The target is a DUF2004 domain-containing protein from Microbacterium.

Target sequence: MGIEHDFFGVIESDASGSLYWSETVDAGDQTVDVSLSAPADTAVSDEALEVAQAMIATLEGLDMRAREALVAELGTPASDVTAFLLDIDEQFGPELASFITRESGDRDIDVLRSLELLRVVFHPHQVGEGDAFVSLEFALAPDESELALLVHLSIRGETVSTEYLD

Starting nanobody, numbered sequentially along its chain: QVQLQESGGGLVQPGGSLRLSCSASGSIRGIEITGWYRQALGKQRELVANIFSFGDISYIDSVKGRFTISRDNAKNMVYLQMNSLKPEDTAVYFCNARKFPSSSGTPDEFYWGQGTQVTVSS

Predicted starting complex, target first:
């Protein structure tokens, strides 16, 4: 059973009262796993669902904004992005070049541009200014590497944080 | 493929405690929900607790305040601390993971461990 919604269809509700919805969505040339979840006893407003719907409908734009947040972190020493880039370079070594889809002369930029968007997770109960409303997961060559970067954006689409998953 | 393995079950007196562990291995990328279910003799398997990939936690009413689910992402472990155990908690406890499929248009994949018996009896 669950909550019926014009766009999402049925958002599942389990025995604890948790909400869950998932679907595969195209973002440009990428096919992305998109989900929405909230724990029991939390308020999920119609407004929050409308924002999630709008972000899904224009997912390519959200993807681009998240990638801009990753590139912006290159200027920050000891950031999660720089740690990810060091580990990627170590893991792939000379083979890294074979996974770069476009070369610009800046290897760090090239790696970030070559990331695949794997999944997008909405947290519709987290609507505050500093709350992660949506999280986007990126990886380089996910069949070859388990390393990933997360970008957390607020309901207004502003960067909350980035996170390296090693 | 995801492999789940439970441990920590056993016999305990009413009011006692047990801690269940679940290890996950294999292709664990894309797991959205990990949790515990239980099945008492002659009954359907029922949800006990969930933990979502980004840390949200939910429990069924009958275990709230007594059970605590937790996760150690570095070790790919999920735990269920069970306190103030009652005879009605007696069941086989299963670890579960729900994962996005690798192919578009297919339902989410559910993975189960083999189960671990918890028996609460004087």
């Amino acid at each position: 059973m669950g909550i019926e919604h014009d766009f999402f269809g049925v958002i599942e509700s389990d025995a604890s009262g948790s909400l869950y919805w998932s679907e595969t969505v195209d973002a440009g040339d990428q096919t992305v796993d998109v989900s929405l979840s909230a724990p029991a006893d939390t308020a999920v407003s119609d407004e929050a669902l409308e924002v999630a719907q709008a972000m899904i409908a224009t997912l390519e734009g959200l993807d681009m904004r998240a990638r801009e947040a990753l590139v912006a972190e290159l200027g920050t020493p000891a950031s999660d992005v720089t740690a990810f880039l060091l580990d990627i370079d170590e893991q792939f070594g000379p083979e890294l070049a074979s996974f770069i889809t476009r070369e610009s002369g800046d290897r760090d930029i090239d790696v970030l541009r070559s990331l695949e968007l794997l999944r997008v997770v909405f947290h519709p109960h987290q609507v505050g200014e500093g709350d992660a409303f949506v999280s986007l997961e990126f990886a380089l060559a996910p069949d070859e590497s388990e390393l990933a970067l997360l970008v957390h954006l607020s309901i207004r689409g502003e960067t909350v944080s980035t996170e390296y998953l090693d | 493929q995801v492999q789940l393995q439970e441990s920590g079950g056993g016999l305990v007196q009413p009011g006692g405690s047990l801690r269940l562990s679940c290890s996950a291995s294999g292709s664990i990328r894309g797991i959205e929900i990990t949790g515990w279910y239980r099945q008492a003799l002659g009954k359907q398997r029922e949800l006990v607790a969930n933990i979502f990939s980004f840390g949200d936690i939910s429990y069924i009413d009958s275990v709230k305040g007594r059970f605590t689910i937790s996760r150690d992402n570095a070790k790919n472990m999920v735990y269920l601390q069970m306190n103030s155990l009652k005879p009605e908690d007696t069941a086989v406890y299963f670890c579960n993971a729900r994962k996005f499929p690798s192919s578009s248009g297919t339902p989410d994949e559910f993975y189960w461990g083999q189960g671990t018996q918890v028996t609460v009896s004087s």

All structures and binding changes here are computed predictions, not measurements.

Q: Each step alters the template, the best design so far. In the starting nanobody, Glu32 forms a salt bridge with target Arg119, and Asp108 hydrogen-bonds to target Tyr20 and Ser22. What's the binding verdict on E32D/D108S?

A: Unfavorable: much weaker predicted binding, with no reliable placement on the target. Shorter side chains may miss their partners, though either replacement could be responsible.

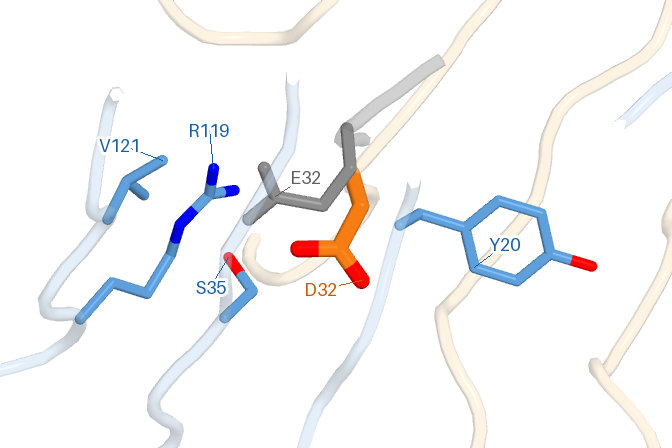
E32D near target Tyr20, Ser35 and Arg119, with the old side chain gray, the new one orange and target residues blue. Only one of the repeated predictions is pictured each time, with dashes for its possible hydrogen bonds; the text follows the consensus of the predictions, so the two can differ.

Q: Binder Ser53 grazes target Arg119, and Tyr59 grazes target Ser16. What is the predicted consequence of S53T/Y59F?

A: Decline. Thr53 has no stable partner, while Phe59 keeps its light contact. Binder Ser58 shifts a hydrogen bond from the target's Ala40 backbone to Ser16, suggesting a less well seated CDR2 loop.

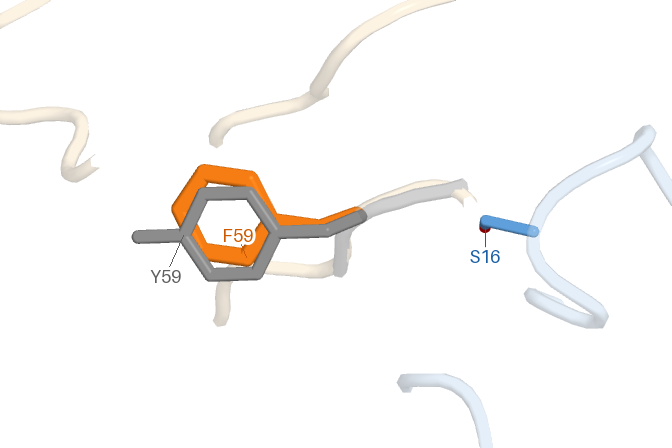
Y59F beside target Ser16.

Q: Binder Ser58 hydrogen-bonds to target Ser18 and the Ala40 backbone, Tyr59 brushes target Ser16, and Ser104 rests on target Thr24. Does S58F/Y59F/S104R favor or disfavor complex formation?

A: It strongly disfavors it in the prediction, and no dependable complex emerges. Phe58 cannot make serine's side-chain hydrogen bonds and may crowd the site, though its effect is not isolated.

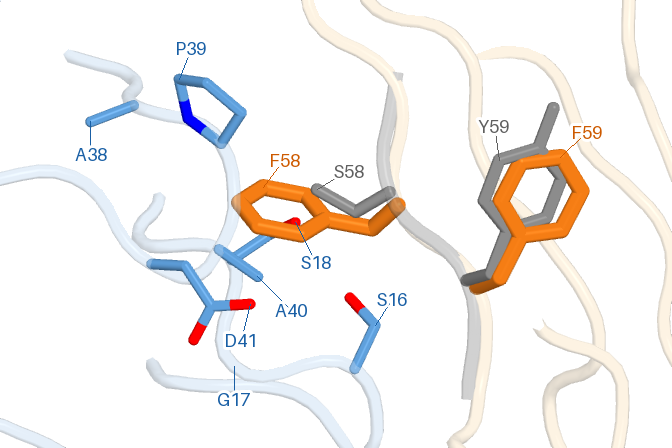
S58F/Y59F overlaid on the template's pose, near target Ser16, Ser18 and Ala40.

Q: Binder Glu32 pairs with target Arg119, Arg98 pairs with target Glu12 and leans on Tyr20, and Asp108 bonds to target Tyr20 and Ser22. Would E32L/R98Y/D108I outcompete the template?

A: No, it is predicted to lose heavily, and its position is uncertain. Uncharged replacements cannot keep the salt bridges, which probably contributes.

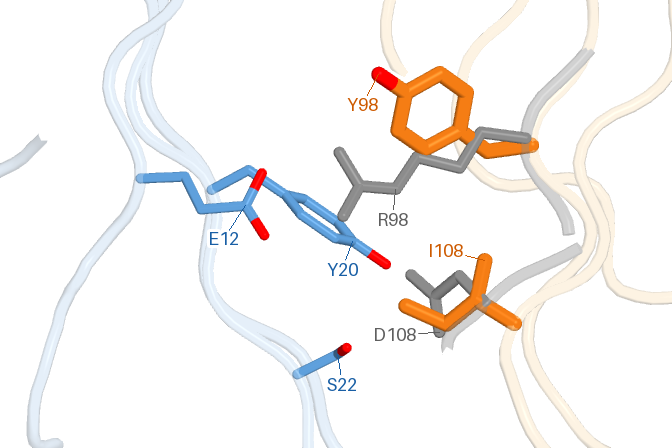
R98Y/D108I overlaid on the template's pose, near target Glu12, Tyr20 and Ser22.

Q: Ser102 and Glu109, in the binder's CDR3, have no lasting target contacts. What's the verdict on S102G/E109N?

A: Favorable: stronger predicted binding, so this becomes the template. Gly102 grazes target Thr24 and Asn109 stays unengaged. Binder Glu32 gains a hydrogen bond to target Ser35, while binder Arg29 loses its salt bridge to target Glu137. A more flexible loop, or less negative charge facing an acidic target, may help.

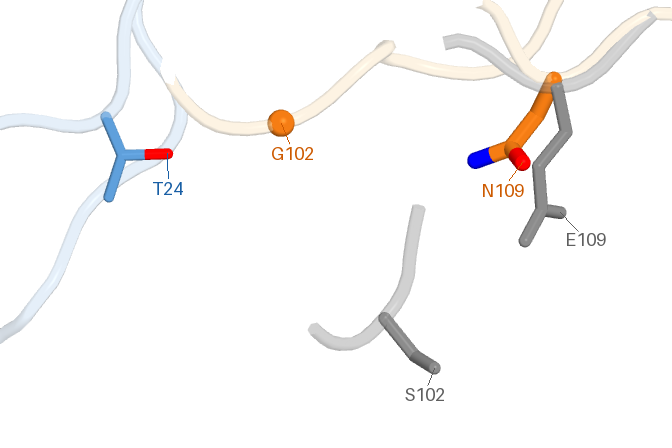
S102G/E109N with target Thr24, the previous binder overlaid on the new pose.

Q: Binder Ser53 now hydrogen-bonds to target Arg119, while Asp56 lies against target Pro39 and bonds to His125. What does S53Q/D56Q bring for predicted binding?

A: Decline. Gln53 only skims target Val121 and Glu137, and Gln56 keeps Pro39 but bonds to target Gln126 instead. Extra packing by binder Phe52 and Ile60 apparently fails to repay the original hydrogen bonds.

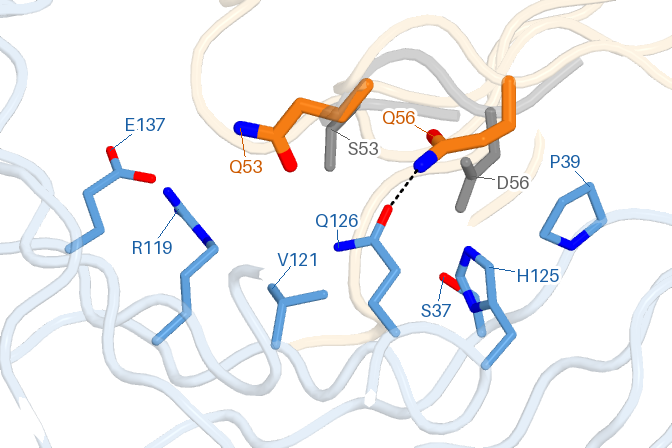
S53Q/D56Q among target Pro39, Arg119, His125, Gln126 and Glu137.

Q: Binder Gly26 has no regular partner, Phe52 sits against target Ser18 and Ser37, and Gly102 grazes target Thr24. Is complex formation favored or disfavored by G26Y/F52Y/G102N?

A: Strongly disfavored, with no convincing arrangement predicted. Tyr52's hydroxyl may not fit, or losing the glycines may strain the loops.

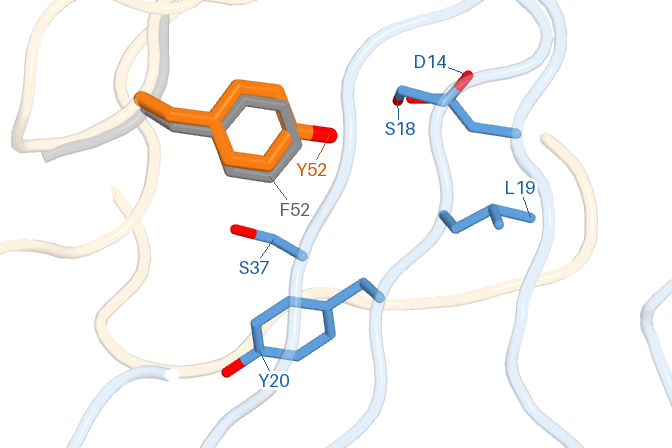
F52Y overlaid on the template's pose, near target Ser18 and Ser37.

Q: Binder Phe54 nestles among target Val121, His123, Ser135, Leu150 and His152, and Phe100 covers target Ser22, Glu23, Asp33 and Val34. Would F54Y/F100W outcompete the template?

A: No, it is expected to lose. Tyr54 gives up His152, and Trp100 shifts toward target Ser35, Arg119 and Val121. A hydroxyl may suit the partly hydrophobic patch around position 54 poorly, though tryptophan's bulk could also matter.

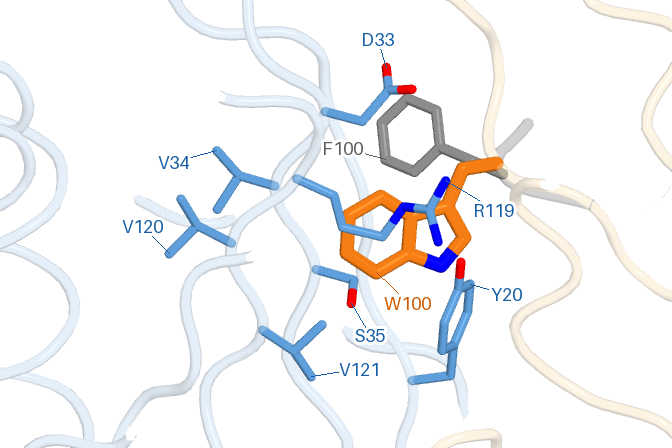
F100W near target Asp33, Ser35, Arg119 and Val121.

Q: Binder Tyr59 brushes target Ser16, and Ser104 now lacks a steady partner. What's the verdict on Y59T/S104D?

A: Unfavorable: weaker predicted binding. Thr59 still brushes Ser16, Asp104 stays free, and binder Arg29 regains its salt bridge to target Glu137. These contacts do not explain the decline.

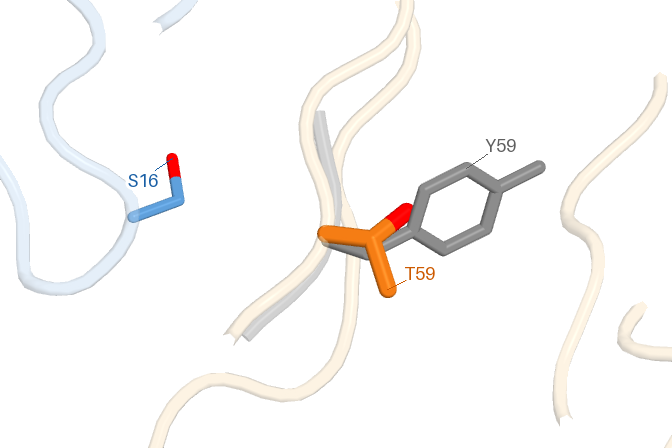
Y59T beside target Ser16.

Q: Binder Ser58 hydrogen-bonds to the target's Ala40 backbone, while Ser104 is unengaged. Which word describes the predicted effect of S58Y/S104D?

A: Decline, and a steep one, with no trustworthy bound structure. Both variants with an aromatic residue at 58 fare very badly, suggesting that this spot needs a small side chain.

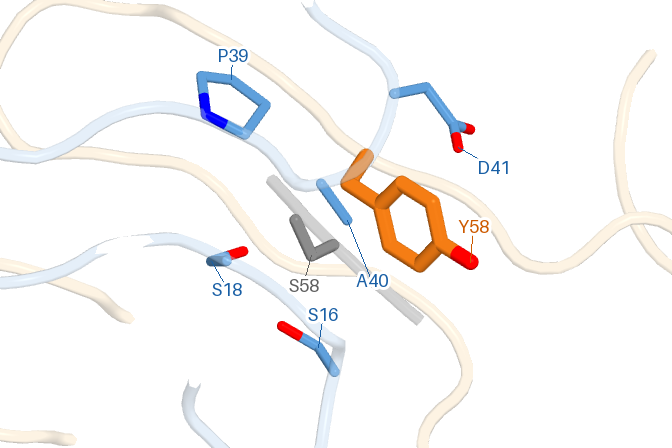
S58Y near target Ser18, Pro39, Ala40 and Asp41.

Q: Binder Phe52 rests on target Ser18 and Ser37, and Asp56 touches target Pro39 and bonds to His125. Does F52I/D56E favor or disfavor the complex?

A: It strongly disfavors the modelled complex. Ile52 leaves Ser18 and lies along target Ser37, Ala38 and Pro39. Glu56 keeps Pro39 but loses the His125 bond. Shape and reach seem to matter even when hydrophobicity and charge are preserved.

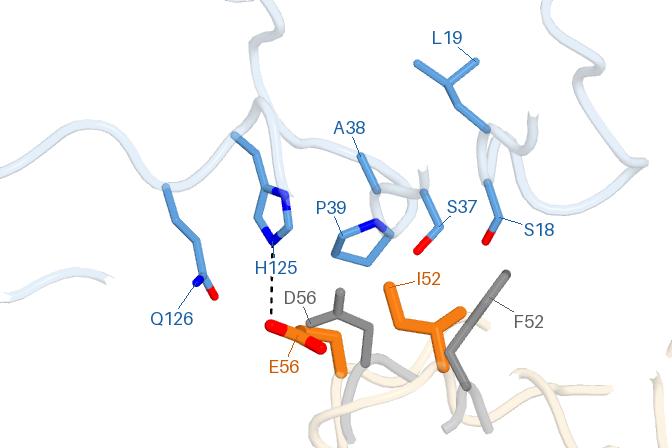
F52I/D56E near target Ser18, Ser37, Pro39 and His125.

Q: Binder Ile33 leans on target Tyr20, Asn50 hydrogen-bonds to target Asp14, and Tyr59 skims target Ser16. Would I33T/N50D/Y59F outcompete the template?

A: No, it is predicted to fall far behind, with no clear binding mode. Asp50 would put a negative charge beside Asp14 in place of a hydrogen-bond donor, and Thr33 may cover Tyr20 less well.

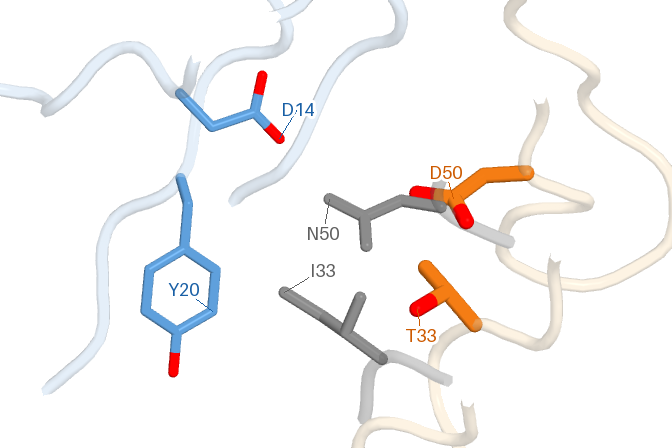
I33T/N50D near target Asp14 and Tyr20.

Q: Binder Lys99 has no stable contact, and Ser103 makes a backbone hydrogen bond to target Thr24. What's the verdict on K99L/S103R?

A: Favorable: stronger predicted binding, and both replacements join the template. Leu99 grazes target Tyr20. Binder Phe100 trades target Ser22 and Val34 for Val121, and binder Pro101 meets target Glu23. This repacking may outweigh the like charges of binder Arg103 and Arg29, both now near target Arg119.

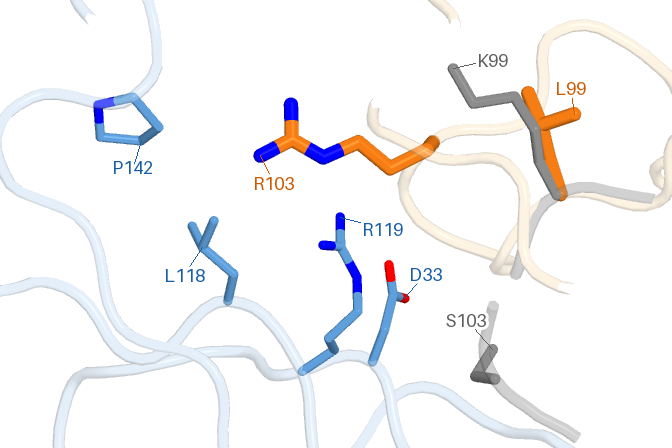
K99L/S103R with target Asp33 and Arg119, the previous binder overlaid on the new pose.

Q: Binder Phe52 covers target Ser18 and Ser37, and Phe100 covers target Asp33, Arg119 and Val121. What is predicted for F52N/F100N?

A: Decline, by a wide margin, and the binder's placement is unresolved. Small polar amides probably cannot replace the rings' broad packing surfaces.

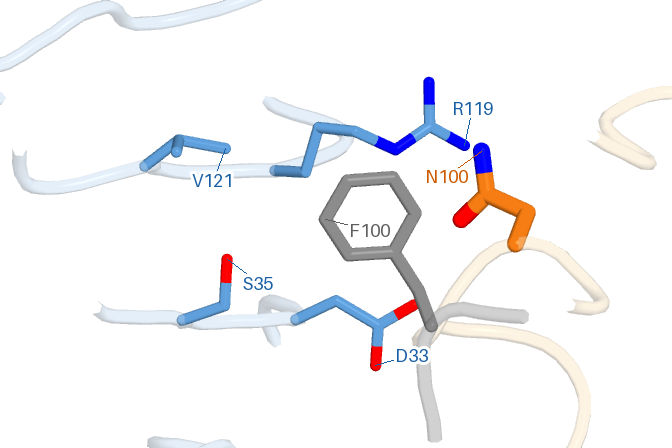
F100N overlaid on the template's pose, near target Asp33, Arg119 and Val121.

Q: Binder Glu32 lies against target Tyr20 and hydrogen-bonds to it and Ser35, while Phe54 fills the patch around target Val121 and Leu150. Is complex formation favored or disfavored by E32I/F54R?

A: Strongly disfavored, with no reliable complex predicted. Ile32 lacks side-chain hydrogen bonding and Arg54 would bring charge into a partly nonpolar site, so either could be costly.

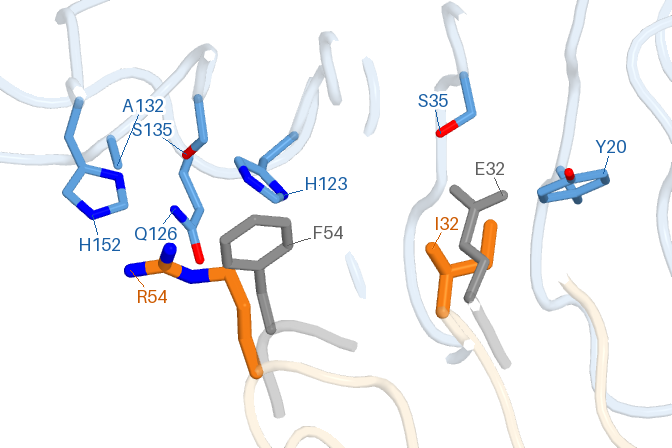
E32I/F54R near target Tyr20, Ser35, His123 and His152.

Q: Binder Glu32 bonds to target Tyr20 and Ser35, while Ser53 and Ser104 currently lack steady partners. Would E32D/S53R/S104R outcompete the template?

A: Yes, it is predicted to, and it becomes the template. Asp32 keeps the same contacts and Arg104 stays free. Arg53 forms a salt bridge with target Glu137 despite nearby target Arg119, a plausible but unisolated source of the gain. E32D and S104R both appear in earlier losing variants, so accompanying changes seem to matter.

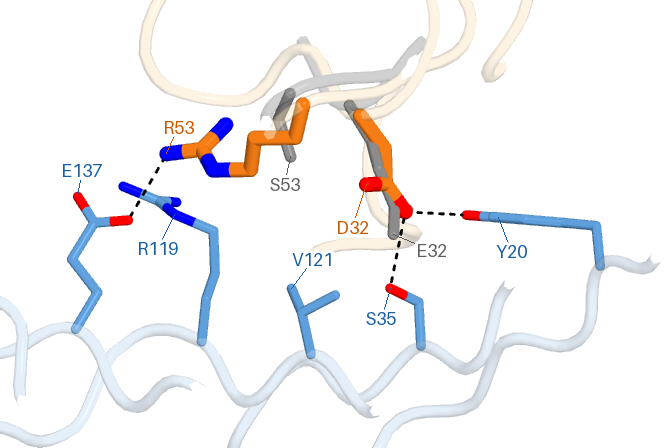
E32D/S53R near target Tyr20, Ser35, Arg119 and Glu137.

Q: Binder Arg53 pairs with target Glu137 beside Arg119, Phe54 fills the patch that includes target His152, and Gly102's backbone bonds to target Asp33. What's the verdict on R53K/F54Y/G102P?

A: Unfavorable: much weaker predicted binding. Lys53 keeps the salt bridge, and Tyr54 bonds to Glu137 but again loses His152. Pro102, lacking a backbone NH, loses Asp33, and binder Phe100 and Pro101 shed some packing. Proline may be distorting CDR3.

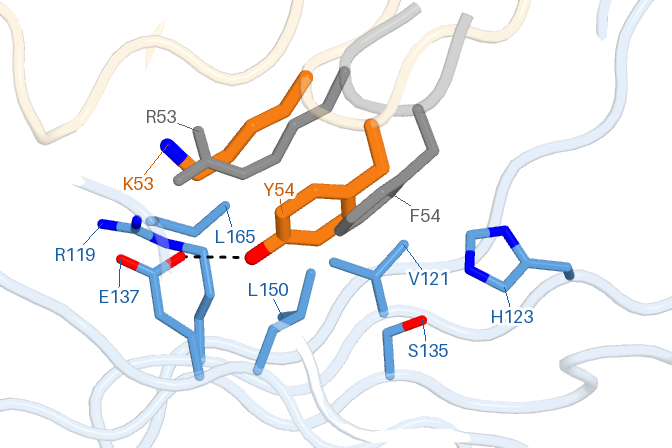
R53K/F54Y near target Arg119, Val121, His123 and Glu137.

The best design overall carries E32D/S53R/K99L/S102G/S103R/S104R/E109N and is predicted to bind far better than the start, with a confidently modelled interface.

Its sequence: QVQLQESGGGLVQPGGSLRLSCSASGSIRGIDITGWYRQALGKQRELVANIFRFGDISYIDSVKGRFTISRDNAKNMVYLQMNSLKPEDTAVYFCNARLFPGRRGTPDNFYWGQGTQVTVSS

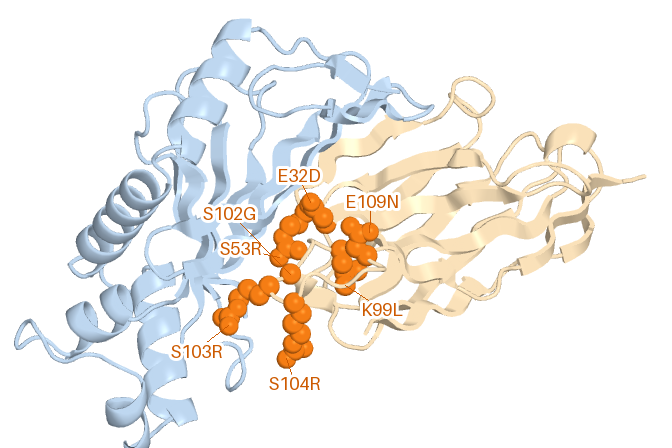
The whole final complex, with the target pale blue, the binder pale orange and side chains that differ from the start as orange spheres.

Q: What does this target want from a binder?

A: The predictions favor phenylalanines lying on the target's strands: binder Phe52 on Ser18 and Ser37, Phe54 in the patch around Val121, Leu150 and His152, and Phe100 across Asp33, Ser35, Arg119 and Val121.

Around them, they favor short hydrogen-bonding side chains: binder Asp32 for target Tyr20 and Ser35, Asn50 for target Asp14, Asp56 for target His125, and Ser58 for the target's Ala40 backbone. Binder Arg53, Lys64 and Arg98 pair with target Glu137, Asp41 and Glu12, respectively. Every improvement makes the binder more positive, although added charge alone is not enough.

Because replacements come in groups, individual blame remains an inference. With that caution, the predictions argue against replacing those phenylalanines, even with other aromatics, and against a hydrophobic residue at binder position 32, an acid at 50, a longer side chain at 56, a ring at 58 or proline in place of Gly102.